# Nanobody variants against the N-terminal domain of Ras-GEF C

The target is the N-terminal Ras-GEF domain of Ras guanine nucleotide exchange factor C from Dictyostelium discoideum.

Target sequence: GNPQIMGGSLPQLVDKLTHHNISDPNFRDVFLLTFRAFTTPCNLFDLLVETFQRQKHLKNGRVVNVITSWVVHHFYDFEKDKLSDFTQDPNHNPQLLSEKLEQFIYSEDHQSVSQIKLQYF

Starting nanobody (VHH), numbered sequentially along the chain: EVQLVESGGGVVQPGGSLRLSCAASGFTISDFGLYWYRQAAGIERELIASITRSGIANYVDSVKGRFTISRDNSENTMYLQMNSLRAEDTGLYYCAARRLDFRGDLGSDTEYWGQGTLVTVSS

Here is the predicted structure of the unmutated complex.
Amino acid sequence: GNPQIMGGSLPQLVDKLTHHNISDPNFRDVFLLTFRAFTTPCNLFDLLVETFQRQKHLKNGRVVNVITSWVVHHFYDFEKDKLSDFTQDPNHNPQLLSEKLEQFIYSEDHQSVSQIKLQYF
Amino acid sequence: EVQLVESGGGVVQPGGSLRLSCAASGFTISDFGLYWYRQAAGIERELIASITRSGIANYVDSVKGRFTISRDNSENTMYLQMNSLRAEDTGLYYCAARRLDFRGDLGSDTEYWGQGTLVTVSS
Repeated sequence: GNPQIMGGSLPQLVDKLTHHNISDPNFRDVFLLTFRAFTTPCNLFDLLVETFQRQKHLKNGRVVNVITSWVVHHFYDFEKDKLSDFTQDPNHNPQLLSEKLEQFIYSEDHQSVSQIKLQYF
Repeated sequence: EVQLVESGGGVVQPGGSLRLSCAASGFTISDFGLYWYRQAAGIERELIASITRSGIANYVDSVKGRFTISRDNSENTMYLQMNSLRAEDTGLYYCAARRLDFRGDLGSDTEYWGQGTLVTVSS
């Protein structure tokens, strides 16, 4: 099941997070602090990529803004832990998440994802 | 100094097979995602296949089921097995190695490209 967090199910929360006409940075910031209680980083990332593909024609950049904020403010989800290479937590997989991010960035046209890359350089 | 060198291109009949290789020198592919791109005449280069550092492959629909990307980190080489080739597969095939360097001491985005190998599918 999907626990009610901030008044909705996970698909409803992702829709609100990425709404093409309405920006709510406070909701985004709280969501990015709290989502690990009810889903995993890899699952959220997959949903964001799916939403990006659905909204591509709108050219609003909402999904890219969410990913950028995630990378800038919650980078620990993406970091490999060299000292704990044997971690077996299925809910914590920074290697897979970082690979998903790279594959997303390098599979899309440069203009659509350049904002994510610029935050690291 | 750093090089990616494609090989294995050539002329093949429709329905035929080719295997492309992409050999790296001057760096180790183990830390990179690897990519095959295709460029037909008059068209922008398009991504057709990718494989992550851990071996997870992804393909565009037009080649799915016919092409297989693989990597051999011990040989510092990536491959593209192309089966059931069609006339529309004709083009220059480029390999690329790409890595995001995250913040801190990891440096910047790194990208290496090969020179391309020509594949011609014609009767």

Every structure and every effect on binding here comes from computation, not experiment.

## Around target Glu99 and Tyr106

The Y35L/R53H/S54Y mutant is predicted to bind less strongly than the starting design, our first baseline. In that design, binder Tyr35 rests against target Tyr106, binder Arg53 forms a salt bridge with target Glu102, and binder Ser54 hydrogen-bonds to target Glu99. The mutant cannot be placed reliably, and any of these changes could be responsible.

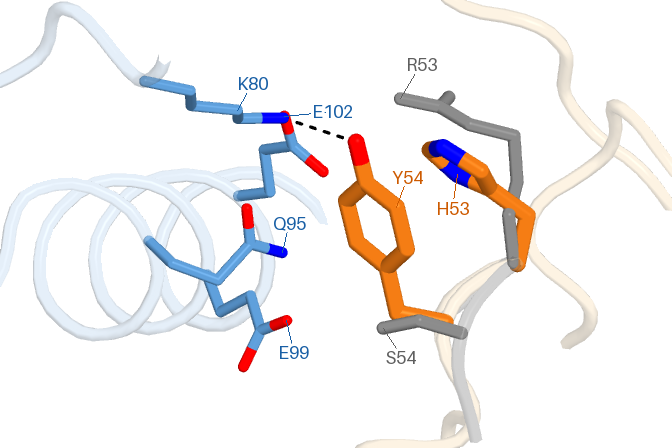
S54Y and R53H near target Lys80, Gln95, Glu99 and Glu102, with the old binder overlaid on the new pose (old side chains gray, new ones orange, target residues blue). Only one of the repeated predictions is pictured each time, with dashes for its possible hydrogen bonds; only those that persist from model to model count as bonds in the text.

Mutant D109E, scored against the target, shows a predicted gain in affinity and becomes the baseline. Either acid at this CDR3 position hydrogen-bonds to target Tyr106, lies against Tyr106 and Phe121, and pairs with Lys117. Since the partners are the same, the extra methylene may simply let the carboxylate reach them more comfortably.

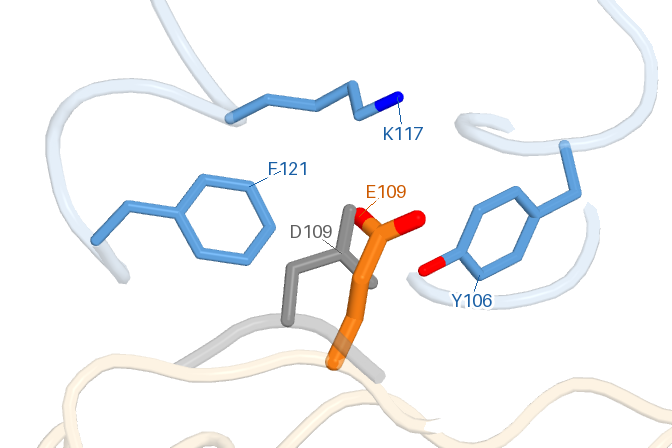
D109E with target Tyr106, Lys117 and Phe121.

With I56N, the binder is expected to hold the target about as firmly, so Ile56 stays. Asparagine gives up a hydrophobic contact with target Leu96 but keeps the backbone hydrogen bond to target Gln103, which needs no particular side chain. The Leu96 contact appears to be worth little.

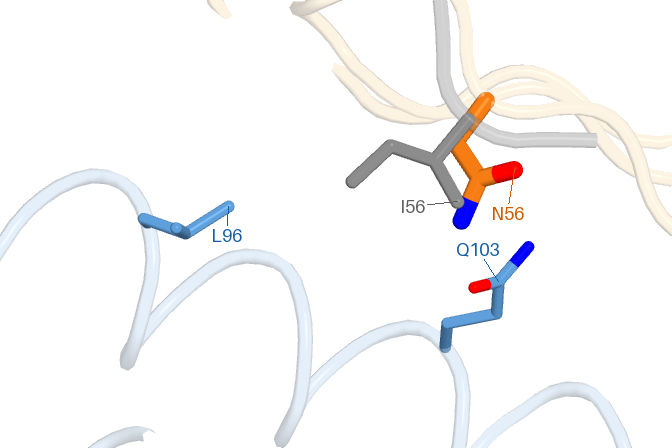
I56N with target Leu96 and Gln103.

In the D105G mutant, the binder's modelled hold is essentially unchanged, and the baseline stays. Neither residue touches the target steadily. Nearby, binder Gly107 gains a backbone hydrogen bond with target Tyr120, while binder Phe102 trades target Ser98 and Leu101 for Phe121. These shifts may cancel out.

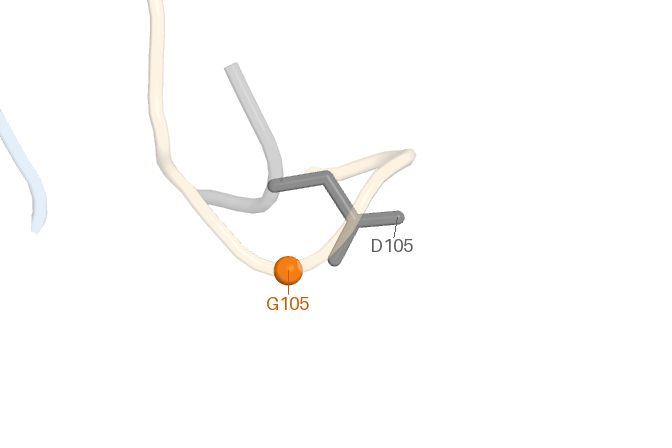
D105G, with no target residue close enough to draw.

For T52R, the prediction is much worse binding. Binder Thr52 hydrogen-bonds to target Glu99 and fits against Glu99 and Gln103. Arginine beside a glutamate sounds attractive, but the mutant yields no dependable complex. The likely problem is that so long a side chain cannot fit where threonine lies against the helix.

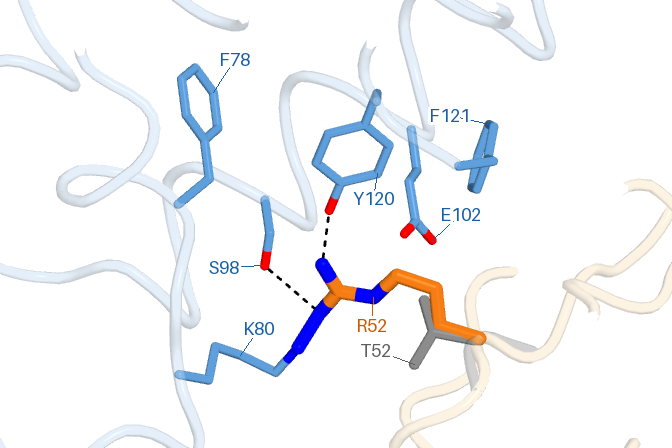
T52R, with the old binder overlaid on the new pose, and target Phe78, Lys80, Ser98, Glu102, Tyr120 and Phe121.

## CDR3 and the target's aromatic residues

Relative to the baseline, F102L is computed to strongly disfavor complex formation. Binder Phe102 nestles among target Phe75, Ser98, Leu101, Glu102 and Tyr120, and with leucine no convincing binding mode emerges. Leucine is still hydrophobic, so this site probably needs the size or flat face of a ring.

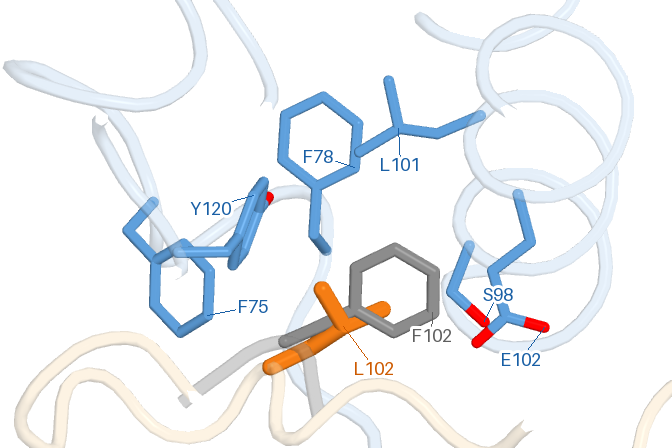
F102L with target Phe75, Phe78, Ser98, Leu101, Glu102 and Tyr120.

The E109I mutant seems, in the model, to bind far less strongly than the baseline, and its placement is uncertain. Isoleucine can supply neither the salt bridge to target Lys117 nor the side-chain hydrogen bond to target Tyr106. Together with D109E, this suggests that the position needs a carboxylate despite its aromatic neighbors.

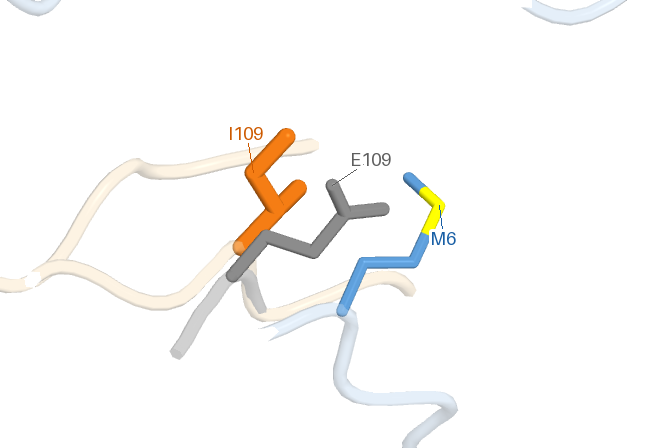
E109I with target Met6, the old binder overlaid on the new pose.

Mutant D101Y comes out with a predicted loss in affinity. Binder Asp101 only grazes target Tyr120, and tyrosine finds no lasting partner. Elsewhere, binder Thr52 and Ile56 lose contacts with target Gln103, and binder Arg53 comes near the like charge of target Lys80. The cost may therefore be indirect, through the way the binder sits.

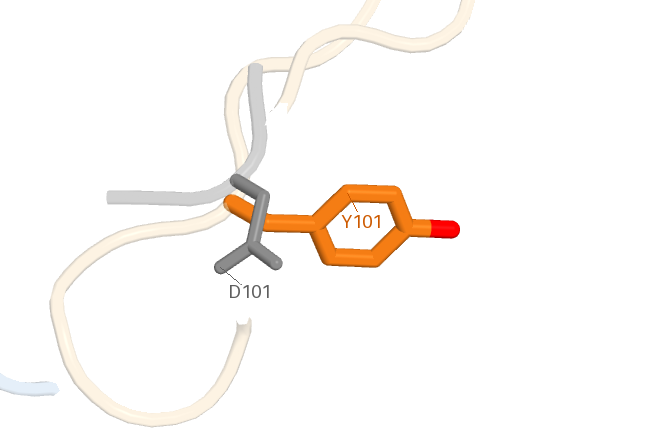
D101Y, with no target residue near enough to show.

With R98F, the binder is predicted to hold the target much less firmly. Binder Arg98 leans on target Tyr106, so an aromatic replacement looks reasonable, yet the mutant has no trustworthy docked structure. Arginine's reach or charge may matter, perhaps in shaping CDR3, but the contacts do not settle this.

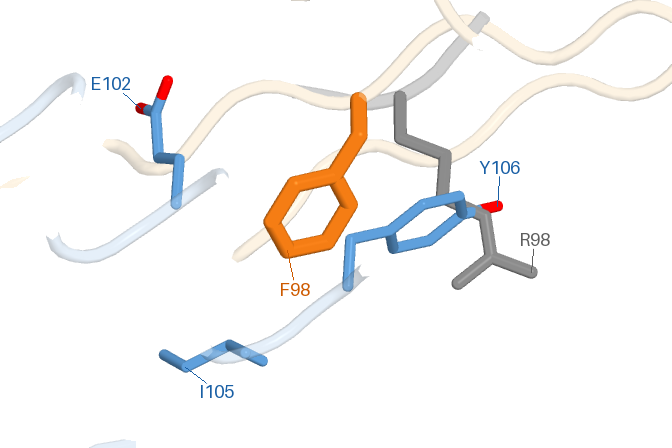
R98F with target Glu102, Ile105 and Tyr106.

## CDR2 and the edges of the interface

In the R53N mutant, the binder's computed hold is far weaker. In the baseline, binder Arg53 forms salt bridges with target Glu99 and Glu102. Asparagine is polar but short and neutral, and the mutant's position on the target is unresolved. Losing the charge pairing is the simplest explanation.

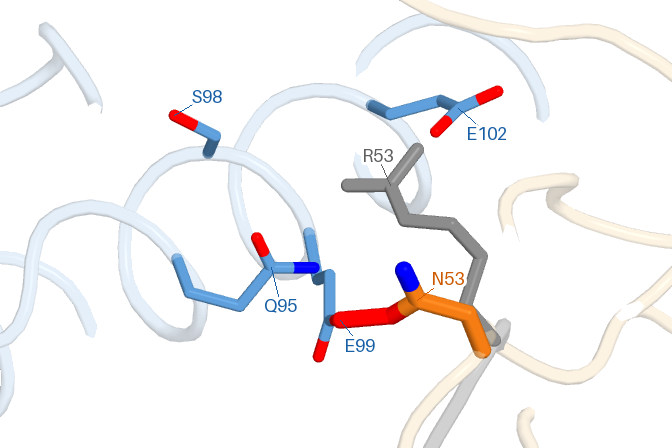
R53N with target Gln95, Ser98, Glu99 and Glu102.

For S108M, the prediction is no real difference in binding, so Ser108 stays. Serine brushes target Tyr120 and Phe121, and the larger methionine still only skims Phe121. Added hydrophobic bulk apparently earns nothing if it does not settle against the target.

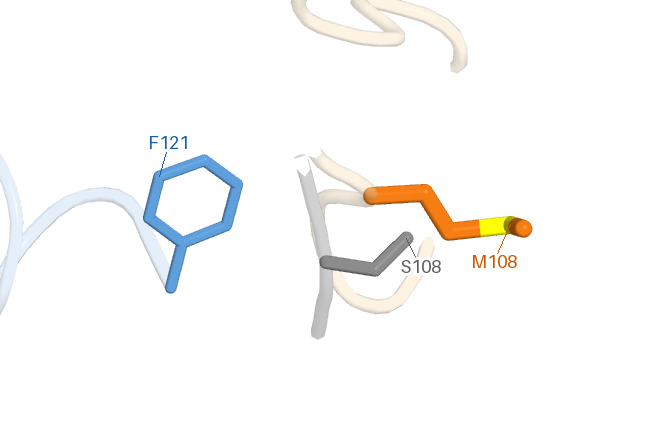
S108M with target Phe121.

Relative to the baseline, N58S leaves predicted complex formation about the same and is not kept. Binder Asn58 lies against target Gln103 and hydrogen-bonds to it, whereas serine hardly reaches it. That bond seems dispensable, perhaps because water can satisfy the same groups.

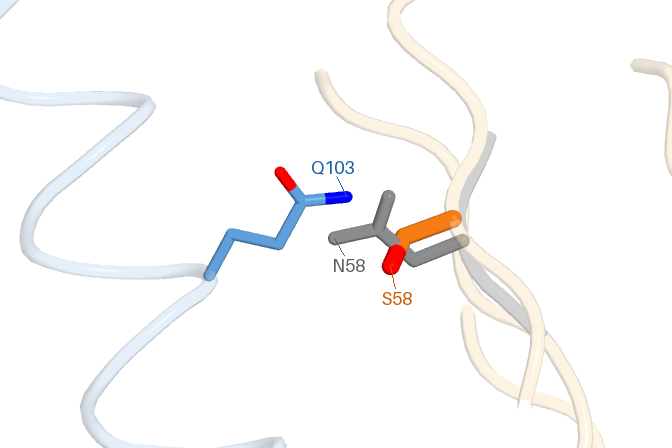
N58S with target Gln103.

The R53I mutant is expected to bind far less strongly than the baseline. Isoleucine cannot replace the salt bridges to target Glu99 and Glu102, and no reliable arrangement is found. With both a polar and a hydrophobic substitute faring badly, position 53 appears to need a long, positive side chain.

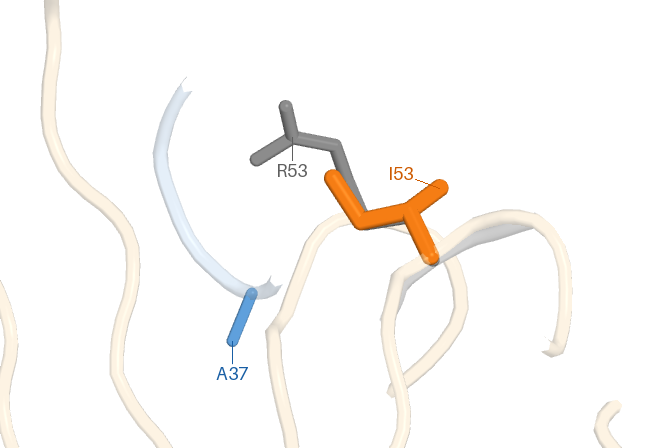
R53I with target Ala37, the old binder overlaid on the new pose.

## Along the CDR3 loop

Mutant D101S/D105G/L106R shows a computed gain in affinity and becomes the baseline, with Glu109 retained. Of the old residues, only Asp101 lightly touches the target, at Tyr120. Now binder Ser101 grazes target Phe121, and binder Gly105 and Arg106 graze Tyr120. Elsewhere, binder Arg53 gains a hydrogen bond to the backbone of target Gln95 and binder Leu100 meets target Leu101, while binder Thr52 and Ile56 lose hydrogen bonds.

Such light contacts at the mutated sites do not explain the gain. Removing two acids and adding a base makes the loop more positive and may reshape it. D105G alone is neutral, and no single mutation can take the credit.

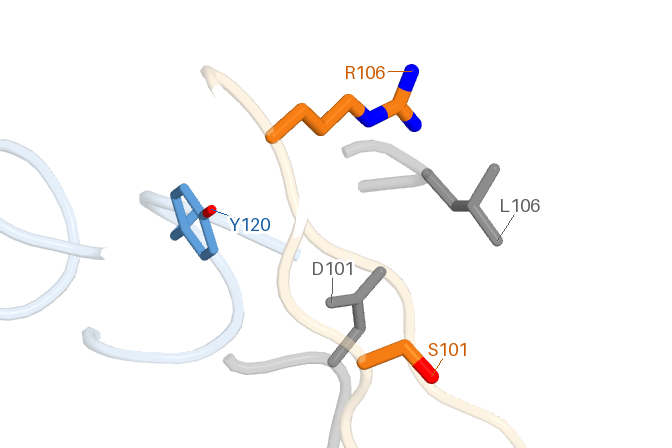
L106R and D101S with target Tyr120, the old binder overlaid on the new pose.

With G104R, the binder is predicted to hold the target more firmly, and the mutation joins the baseline. Glycine only skims target Phe75 and Tyr120, whereas arginine lies against Phe75, a ring that binder Phe102 no longer contacts after the preceding mutant. Arginine's methylenes and flat guanidinium group both suit an aromatic surface, which plausibly outweighs binder Leu100 losing target Leu101.

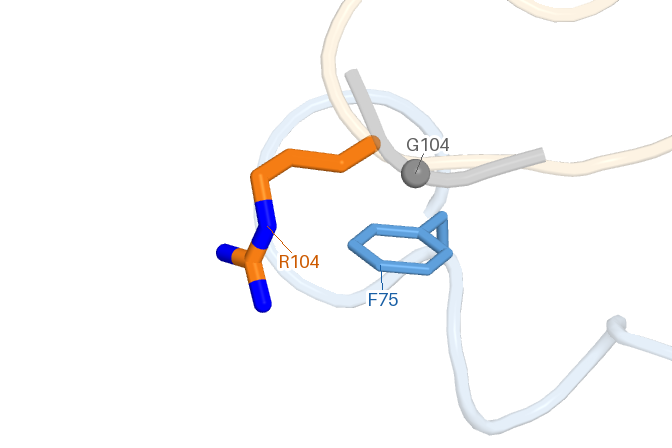
G104R with target Phe75.

In the R98S/L100W/F102T mutant, the modelled hold is far weaker, and the binder docks differently. Binder position 98 leaves target Tyr106 for a glancing contact with Lys82. Binder Trp100 sits against target Lys80, whereas Leu100 covers Glu102, Tyr106 and Phe121. Binder Thr102 contacts target Tyr106 and Phe121, giving up most of the pocket that phenylalanine fills. The loss fits the earlier single mutants at 98 and 102, though the effect of L100W cannot be separated.

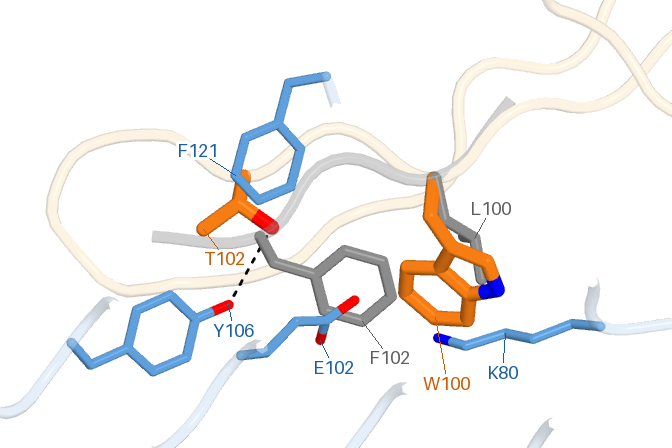
F102T and L100W with target Lys80, Glu102, Tyr106 and Phe121, the old binder overlaid on the new pose.

For R98L/R103Y/G105W, the prediction is much worse binding. Binder Leu98 still meets target Tyr106, but position 103 loses its backbone hydrogen bond to target Tyr120, and Tyr103 only brushes target Phe75 and Glu79. Binder Trp105 bonds to Glu79 through the backbone. Meanwhile, CDR2 loses hydrogen bonds to target Gln95 and Glu99, and binder Glu44 approaches the like charge of target Asp109. The whole binder appears to shift, with no one mutation clearly to blame.

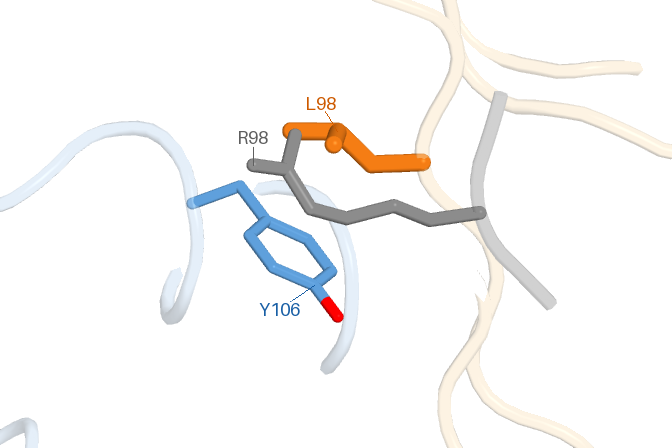
R98L with target Tyr106.

Relative to the baseline, R98V/R103L/R104F is predicted to strongly disfavor complex formation. Binder Val98 contacts target Glu102 and Tyr106, but Leu103 loses the backbone bond to target Tyr120, and Phe104 leaves target Phe75 for a backbone bond to Glu79. Binder Glu44 again nears target Asp109. Every mutant lacking Arg98 does badly, suggesting that touching Tyr106 is only part of its job, although only R98F tests that position alone.

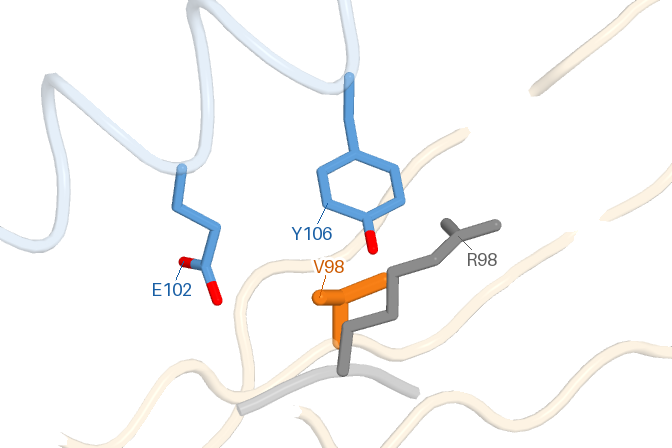
R98V with target Glu102 and Tyr106.

## The whole interface

The best design carries D101S, G104R, D105G, L106R and D109E. It is predicted to bind far better than the start, with moderate confidence in the modelled interface.

Final sequence: EVQLVESGGGVVQPGGSLRLSCAASGFTISDFGLYWYRQAAGIERELIASITRSGIANYVDSVKGRFTISRDNSENTMYLQMNSLRAEDTGLYYCAARRLSFRRGRGSETEYWGQGTLVTVSS

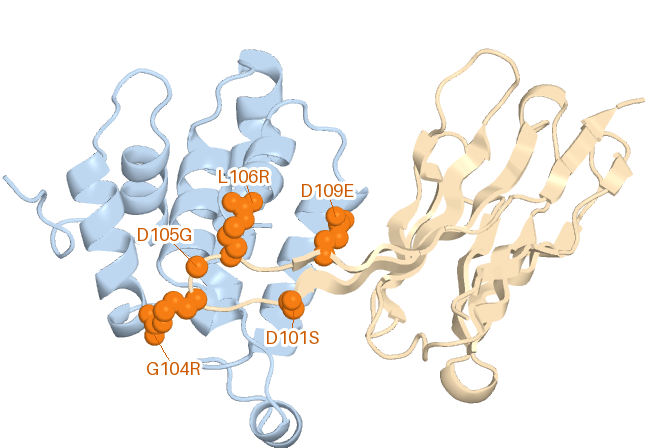
The final complex, with the target pale blue, the binder pale orange and side chains that differ from the start as orange spheres.

The predictions favor a binder that combines charge pairing with an aromatic anchor. That means Arg53 facing target Glu99 and Glu102, glutamate in preference to aspartate at 109 for target Lys117 and Tyr106, and Phe102 in the pocket lined by target Val71, Phe78, Leu101, Tyr120 and Phe121. Around these, they favor a compact Thr52, Arg98 and Leu100 against target Tyr106, and Arg104 on target Phe75. Binder Ser101, Gly105 and Arg106 are supported as a set.

Binder positions 56, 58 and 108 tolerate the substitutions tried, without predicted benefit. The predictions argue against removing the charge at 53 or 109, shrinking Phe102, replacing Arg98, or putting bulky side chains at 52 or 101.